# A nanobody against a cobalamin-dependent protein

The target was a cobalamin-dependent protein, or possibly one domain of it: MRRGLRTSRRPAAAGGLDVVLATIASDSHTWNLIFLELLLREWGHRVVNLGPCVPDALLRGECQARRPDLVVISTVNGHGADEGARLARTLRAAPGLGTVPLVIGGKLGTGQEDPLVSARNLVDAGFSAVFGHDNGGMARFRRFVDRVGAGARC

The starting nanobody, numbered sequentially along the chain: DVQLVESGGGLVQAGGSLRVSCAASGRTESLFSMGWFRQAPGKEREFVAAIDLFSDITYYADSVKGRFTISRDSAKNTVYLQMNSLKPEDTAVYYCAASRGTTVRLAKRPSGYNYWGQGTQVTVSS

Predicted starting complex, target first:
């Protein structure tokens, strides 16, 4: 009874967003996830941190069950461009996940790829936005999250 | 609440150029994309071009790629469609649209847009 009344239909306003946070299946790093979890909570959001090495199917199942307002992928192992695209296609093909805000950030390549081409490929695969490892990426991420919240308040 | 107002339509000869504009007002802070659709008499509304307002990534229908350019002025919440090398088959009512949705894949379909302008007529004569 109580769970049905408190699902992802809650107003996002000052109560924040329901966020699922994860990395890609091949990435075992945890510090980036912990940092982002704390930051998102400081901004007023509720975060479910799925941890490192999240298989695409597990992420899909968790997102379908939780119906988050935002899905954040953080990866720093250099495989984010290729594995991220596969992950996005998997999520977008799943019932109920076609429109959820989905973002990826961190160190997405090895430095030999053109970052603009990688970002376009990730967006084409289904990401809503891509945040690189540059100095401005955190500010742009904050603005994106705030804009998601503004849309939910409408 | 978001309002969209198109301007700049008109009559132009084949091979010519025209620029249409769309000014967005109201609660625009929730918008993630804007785009252009067109509808010729007796046809369904079809996608022309879109721009992601956060990343500035642009998308075009194959029929206009290389001839049309979408751009924006973030200071004025205005989106432009520069139409070059115009053909009679480009004749249509051009509609501006705006979306709160973050998924670009849906930005190529009318159902991906929450707000629509009134349309501006573009007529290309031979």

All structures and binding outcomes here were computed, and none was measured.

## Position 108 in CDR3

The first variant, K108Y, was a poorer predicted binder than the starting design. The binder's Lys108 had no consistent partner on the target, and with tyrosine there the complex could not be modelled reliably. The contacts left this result unexplained.

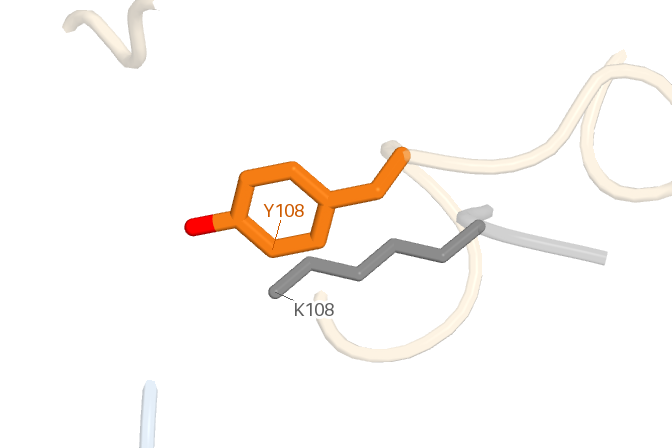
K108Y, with no target residue near enough to draw; close-ups show old side chains in gray, new ones in orange and target residues in blue. Here and below, any dashes link polar atoms that lie close in one sampled model; the discussion ignores those that don't recur across predictions.

## CDR2 against the target's helices and strand

F54L lowered predicted affinity. The binder's Phe54 had rested against the target's Phe131, Arg140, Arg143 and Phe144, a patch of aromatic rings and long arginine side chains that suits a flat ring. The variant gave no dependable pose, but leucine was probably too small to cover that surface.

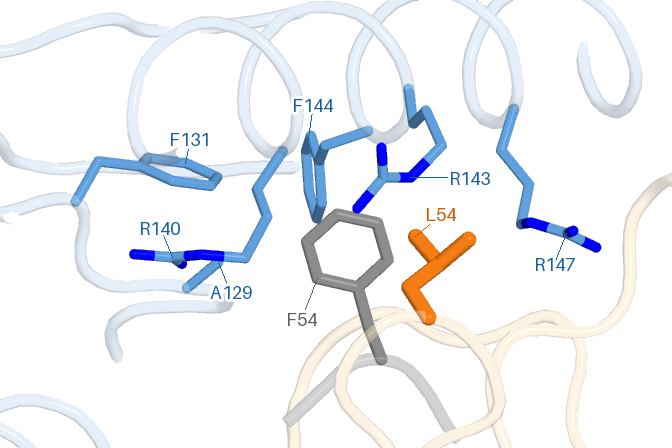
F54L beside the target's Phe131, Arg140, Arg143 and Phe144.

With I57F, the modelled interaction got much stronger, and this variant became the working design. Ile57 in CDR2 had lain against Arg120 and Val123 on a target helix. Phenylalanine kept both and reached Ala119, while the binder's Tyr59 settled against Arg120. The broader ring probably covered more of the helix's nonpolar surface.

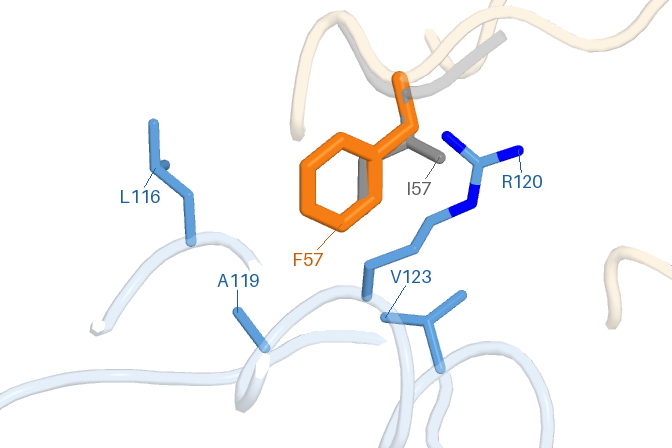
I57F with the target's Leu116, Ala119, Arg120 and Val123.

Y59R had a strongly negative predicted effect. It replaced the binder tyrosine lying against the target's Arg120, and no reliable pose emerged. Trading an aromatic contact for a positive charge beside that arginine may have caused repulsion.

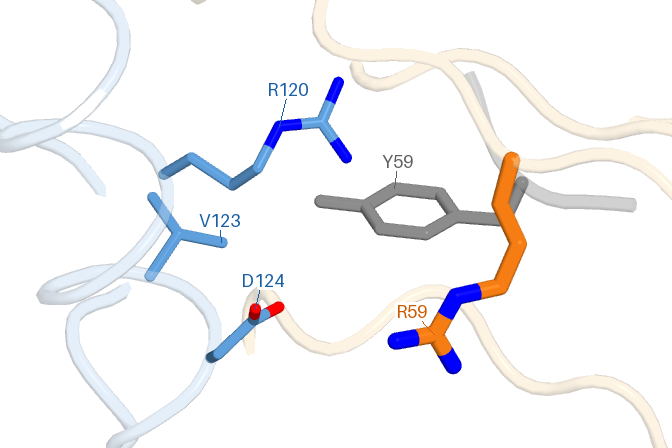
Y59R near the target's Arg120, Val123 and Asp124.

Predicted affinity was much lower with F57Y. Tyrosine still met the target's Arg120 and Val123 but lost Ala119. The binder's Tyr59 also lost its contact with Arg120, and its Val104 with Val123. The added hydroxyl may have fitted this largely nonpolar spot badly and shifted the ring.

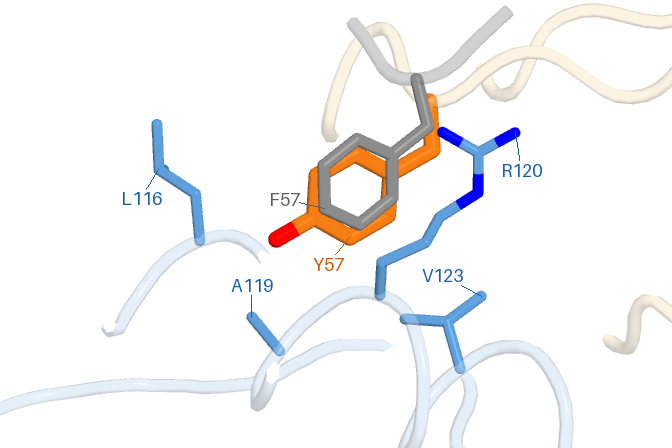
F57Y alongside the target's Leu116, Ala119, Arg120 and Val123.

S55N made a better predicted binder and was carried into the working design. Ser55 in CDR2 had made no lasting contact, whereas asparagine hydrogen-bonded to the target's Ser128 backbone and to Arg140. Its longer side chain, able to both donate and accept hydrogen bonds, apparently bridged a gap that serine could not. The binder's Tyr59 also bonded to Asp124 and its Thr102 met Phe144, though its Val104 left Val123.

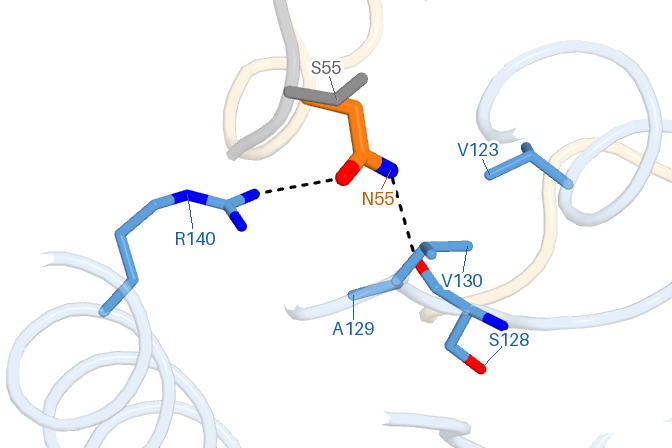
S55N among the target's Ser128, Ala129, Val130 and Arg140.

## The CDR1 edge and the aromatic contacts

E29N left predicted affinity essentially unchanged, so the working design kept glutamate. Both side chains at this CDR1 position only grazed the target's Arg147 and Ala150, suggesting that the negative charge contributed little. The binder's Arg105 lost contact with the target's Arg92 at no evident cost.

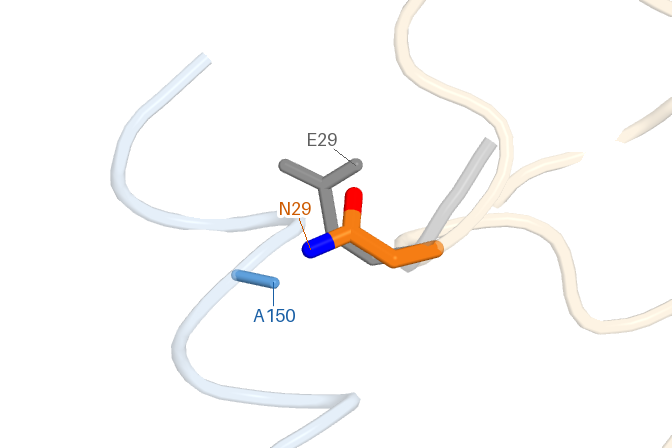
E29N near the target's Ala150.

The reversion F57I made the modelled interaction much weaker. In the working design, the binder's Phe57 spanned the target's Leu116, Ala119, Arg120 and Val123. Isoleucine reached only Arg120 and Val123, supporting the idea that the ring's reach along the helix mattered.

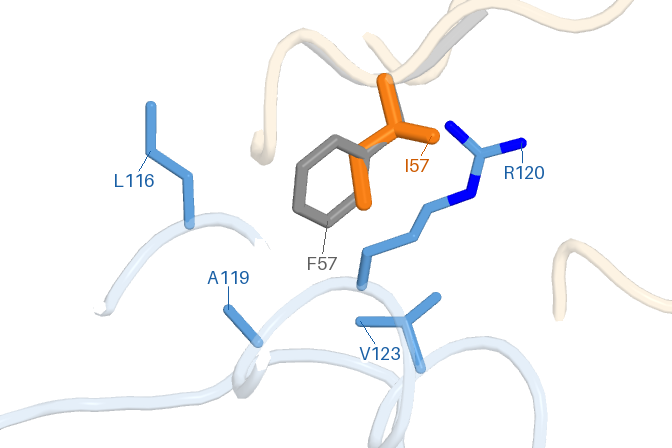
F57I with the target's Leu116, Ala119, Arg120 and Val123.

F32L produced a far poorer predicted binder. Phe32 in CDR1 had nestled against Phe144, Arg147 and Val148 on another target helix, and leucine retained only Phe144. In CDR3, Thr102 lost the target's Pro101 and Phe144, and Arg105 lost Arg92. New contacts with the target's Arg147, Ala150 and Cys154 did not compensate, so the ring may have helped seat the neighbouring loops.

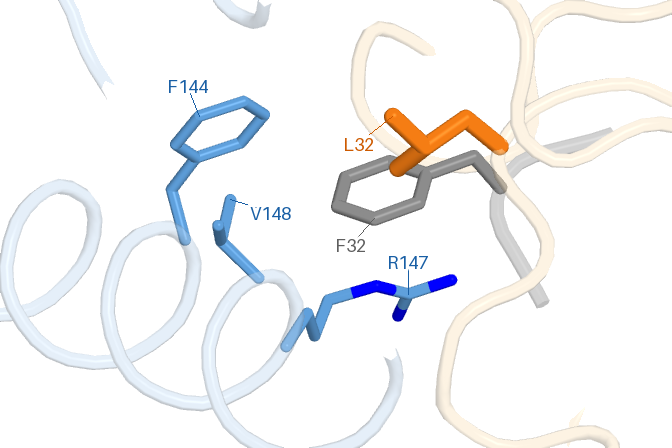
F32L facing the target's Phe144, Arg147 and Val148.

For L53W, the predicted effect was negative. Leucine and tryptophan at this CDR2 position both merely brushed the target's Arg147, so the extra bulk added no real contact. The binder's Glu29 gained a backbone hydrogen bond to Arg147 and a contact with Ala150, which did not explain the decline.

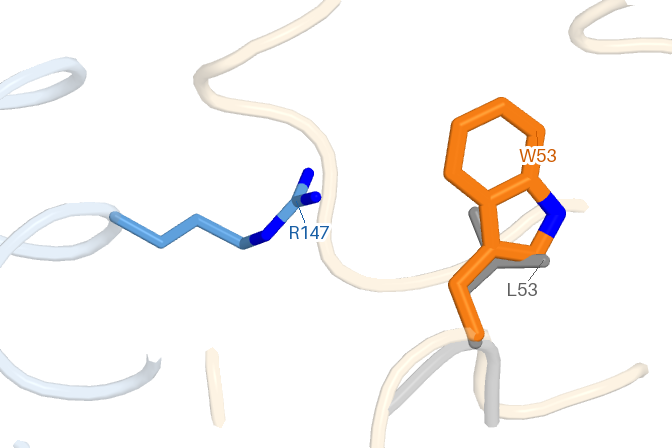
L53W next to the target's Arg147.

## Across the CDR loops

E29W/F54A/R105Y sharply lowered predicted affinity, and the complex had no trustworthy pose. The binder's Glu29 had been peripheral, but Phe54 had covered the target's patch around Phe131 and Phe144. Arg105 in CDR3 had touched the target's Arg92 and Gly126 and hydrogen-bonded to the Gly98 backbone. Losing the Phe54 ring was a plausible cause, given F54L, though the substitutions could not be separated.

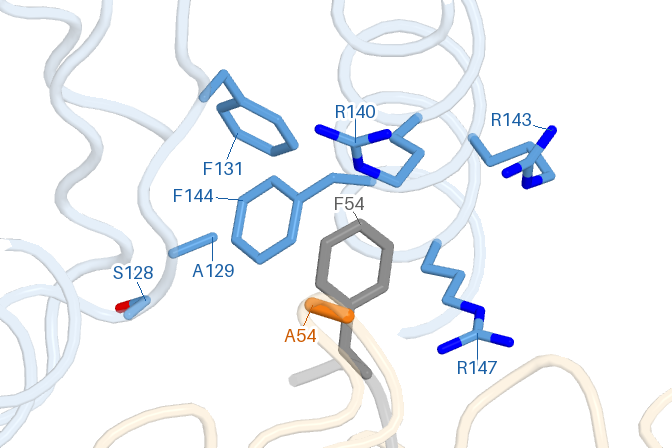
F54A with the target's Phe131, Arg140, Arg143 and Phe144.

The modelled interaction also got much weaker with F54L/F57L/Y59R, again without a reliable pose. This variant stripped CDR2 of the rings facing the target's Phe131 patch and Arg120 helix, along with the hydroxyl that bonded to Asp124. F54L and Y59R had each been unfavorable alone, so the part played by F57L remained unknown.

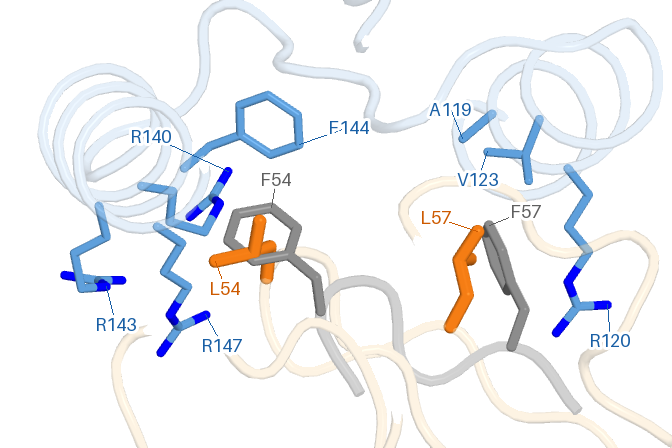
F54L and F57L near the target's Arg120, Val123, Arg140 and Phe144.

L53Q gave a poorer predicted binder. Like leucine, glutamine only skimmed the target's Arg147. The binder's Ser30 lost Ala150, while its Thr102 gained a backbone hydrogen bond to Ser128 and its Val104 regained Val123. Since a bulky and a polar replacement both fared worse, Leu53 may have supported the binder's own loop shape.

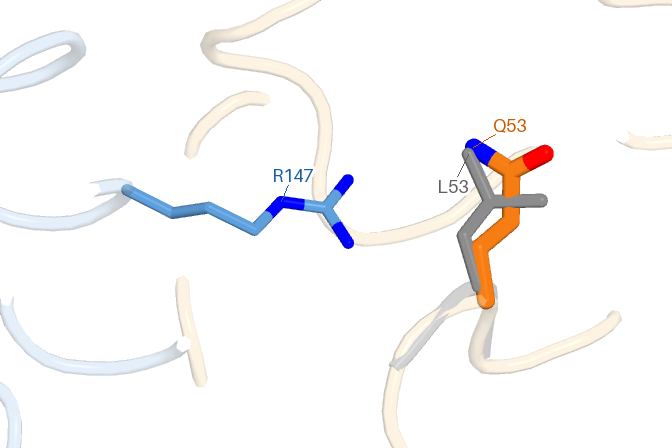
L53Q beside the target's Arg147.

E29D had a neutral predicted effect and was not kept. The shorter acid stayed at the fringe of the target's Arg147 and Ala150, consistent with a binder position that did little at the interface.

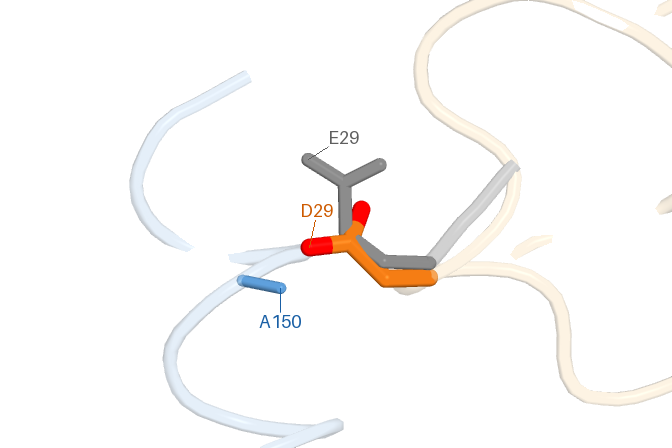
E29D near the target's Ala150.

## CDR3 and its neighbouring loops

Predicted affinity fell steeply with F54L/R100K/T102P. The binder's Leu54 held the target's Phe131 and Phe144 but lost Ala129, Arg140 and Arg143. In CDR3, Lys100 kept the target's Cys154 and added Gly151. Proline, lacking the hydroxyl of Thr102, touched the target's Pro101 and Ser128 but gave up Phe144 and the hydrogen bond to Ser128. The hydrogen bonds from the binder's Leu31 and Asn55 vanished too, though no single substitution could be blamed.

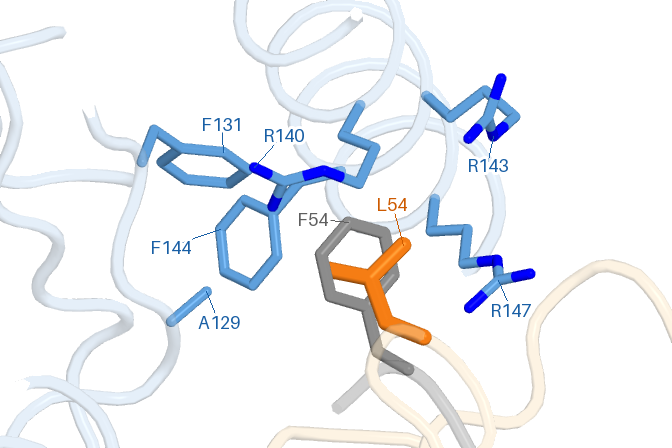
F54L among the target's Ala129, Phe131, Arg140, Arg143 and Phe144.

S30T/T103L/R105A strengthened the modelled interaction and became the working design. In CDR1, Thr30 added the target's Gly151 to serine's contact with Ala150, and Arg27 hydrogen-bonded to the Ala150 backbone. In CDR3, Leu103 rested against the target's Arg92 and Thr99, which threonine had only skirted. Ala105 gave up arginine's contacts but removed a positive charge close to Arg92. Better packing and less repulsion could both have helped, although no substitution was tested alone.

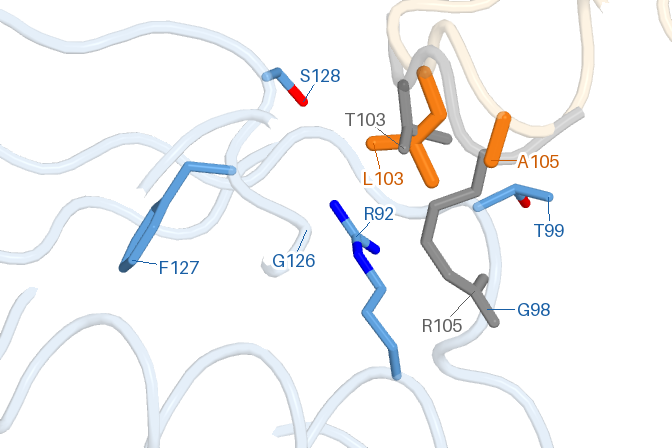
T103L and R105A near the target's Arg92, Gly98, Thr99 and Gly126.

E29D/N55E/F57L had a large negative predicted effect and left the binder's placement uncertain. E29D alone had been neutral, which pointed toward the CDR2 substitutions. Glutamate could not donate a hydrogen bond to the target's Ser128 backbone as Asn55 probably had, and leucine lacked the ring that covered Ala119, Arg120 and Val123. Either or both may have mattered.

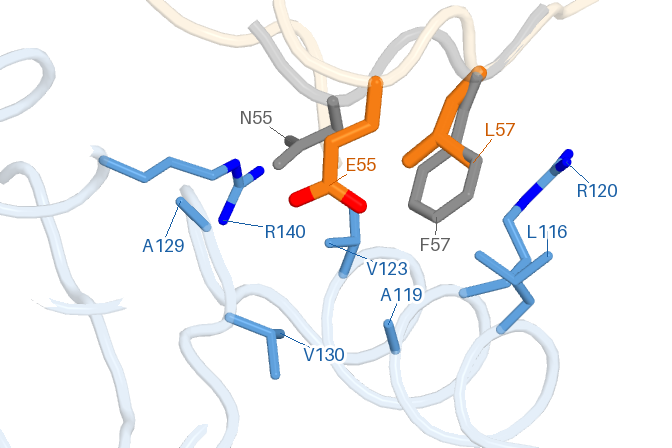
N55E and F57L overlaid on the working design's pose, with the target's Ala119, Arg120, Val123, Ala129 and Arg140.

## What the target wants from a binder

The best design carried S30T/S55N/I57F/T103L/R105A and was a far better predicted binder than the start, with a confidently modelled interface.

Its sequence: DVQLVESGGGLVQAGGSLRVSCAASGRTETLFSMGWFRQAPGKEREFVAAIDLFNDFTYYADSVKGRFTISRDSAKNTVYLQMNSLKPEDTAVYYCAASRGTLVALAKRPSGYNYWGQGTQVTVSS

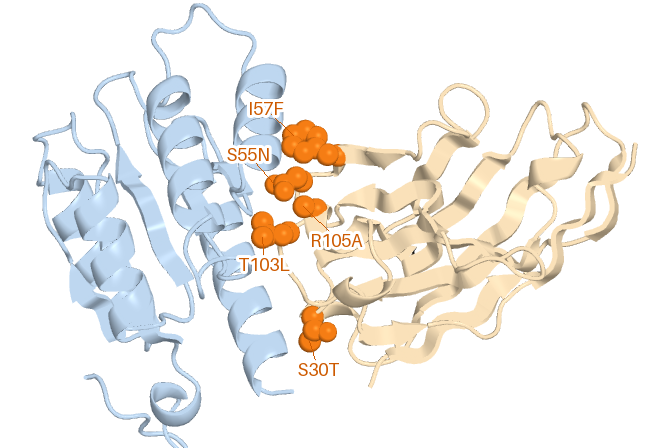
The final complex, with the target in pale blue, the binder in pale orange and side chains that differ from the start as orange spheres.

The predictions favored an aromatic core in the binder: Phe32 against the target's Phe144, Arg147 and Val148; Phe54 over Phe131, Arg140, Arg143 and Phe144; Phe57 along Ala119, Arg120 and Val123; and Tyr59 beside Arg120. They also favored an amide at binder position 55, reaching the target's Ser128 backbone and Arg140. Thr102 supplied another hydrogen bond to Ser128, though it was never changed alone.

At the edges, the predictions favored the binder's Thr30, Leu103 and Ala105 as a set, with nonpolar bulk and no positive charge beside the target's Arg92. Binder position 29 tolerated asparagine or aspartate, while Leu53 and Lys108 were better left alone despite their scant contact. The substitutions to avoid, according to the predictions, were smaller aliphatic side chains in place of the phenylalanines, a hydroxyl on the ring at position 57, and arginine at position 59 facing the target's Arg120.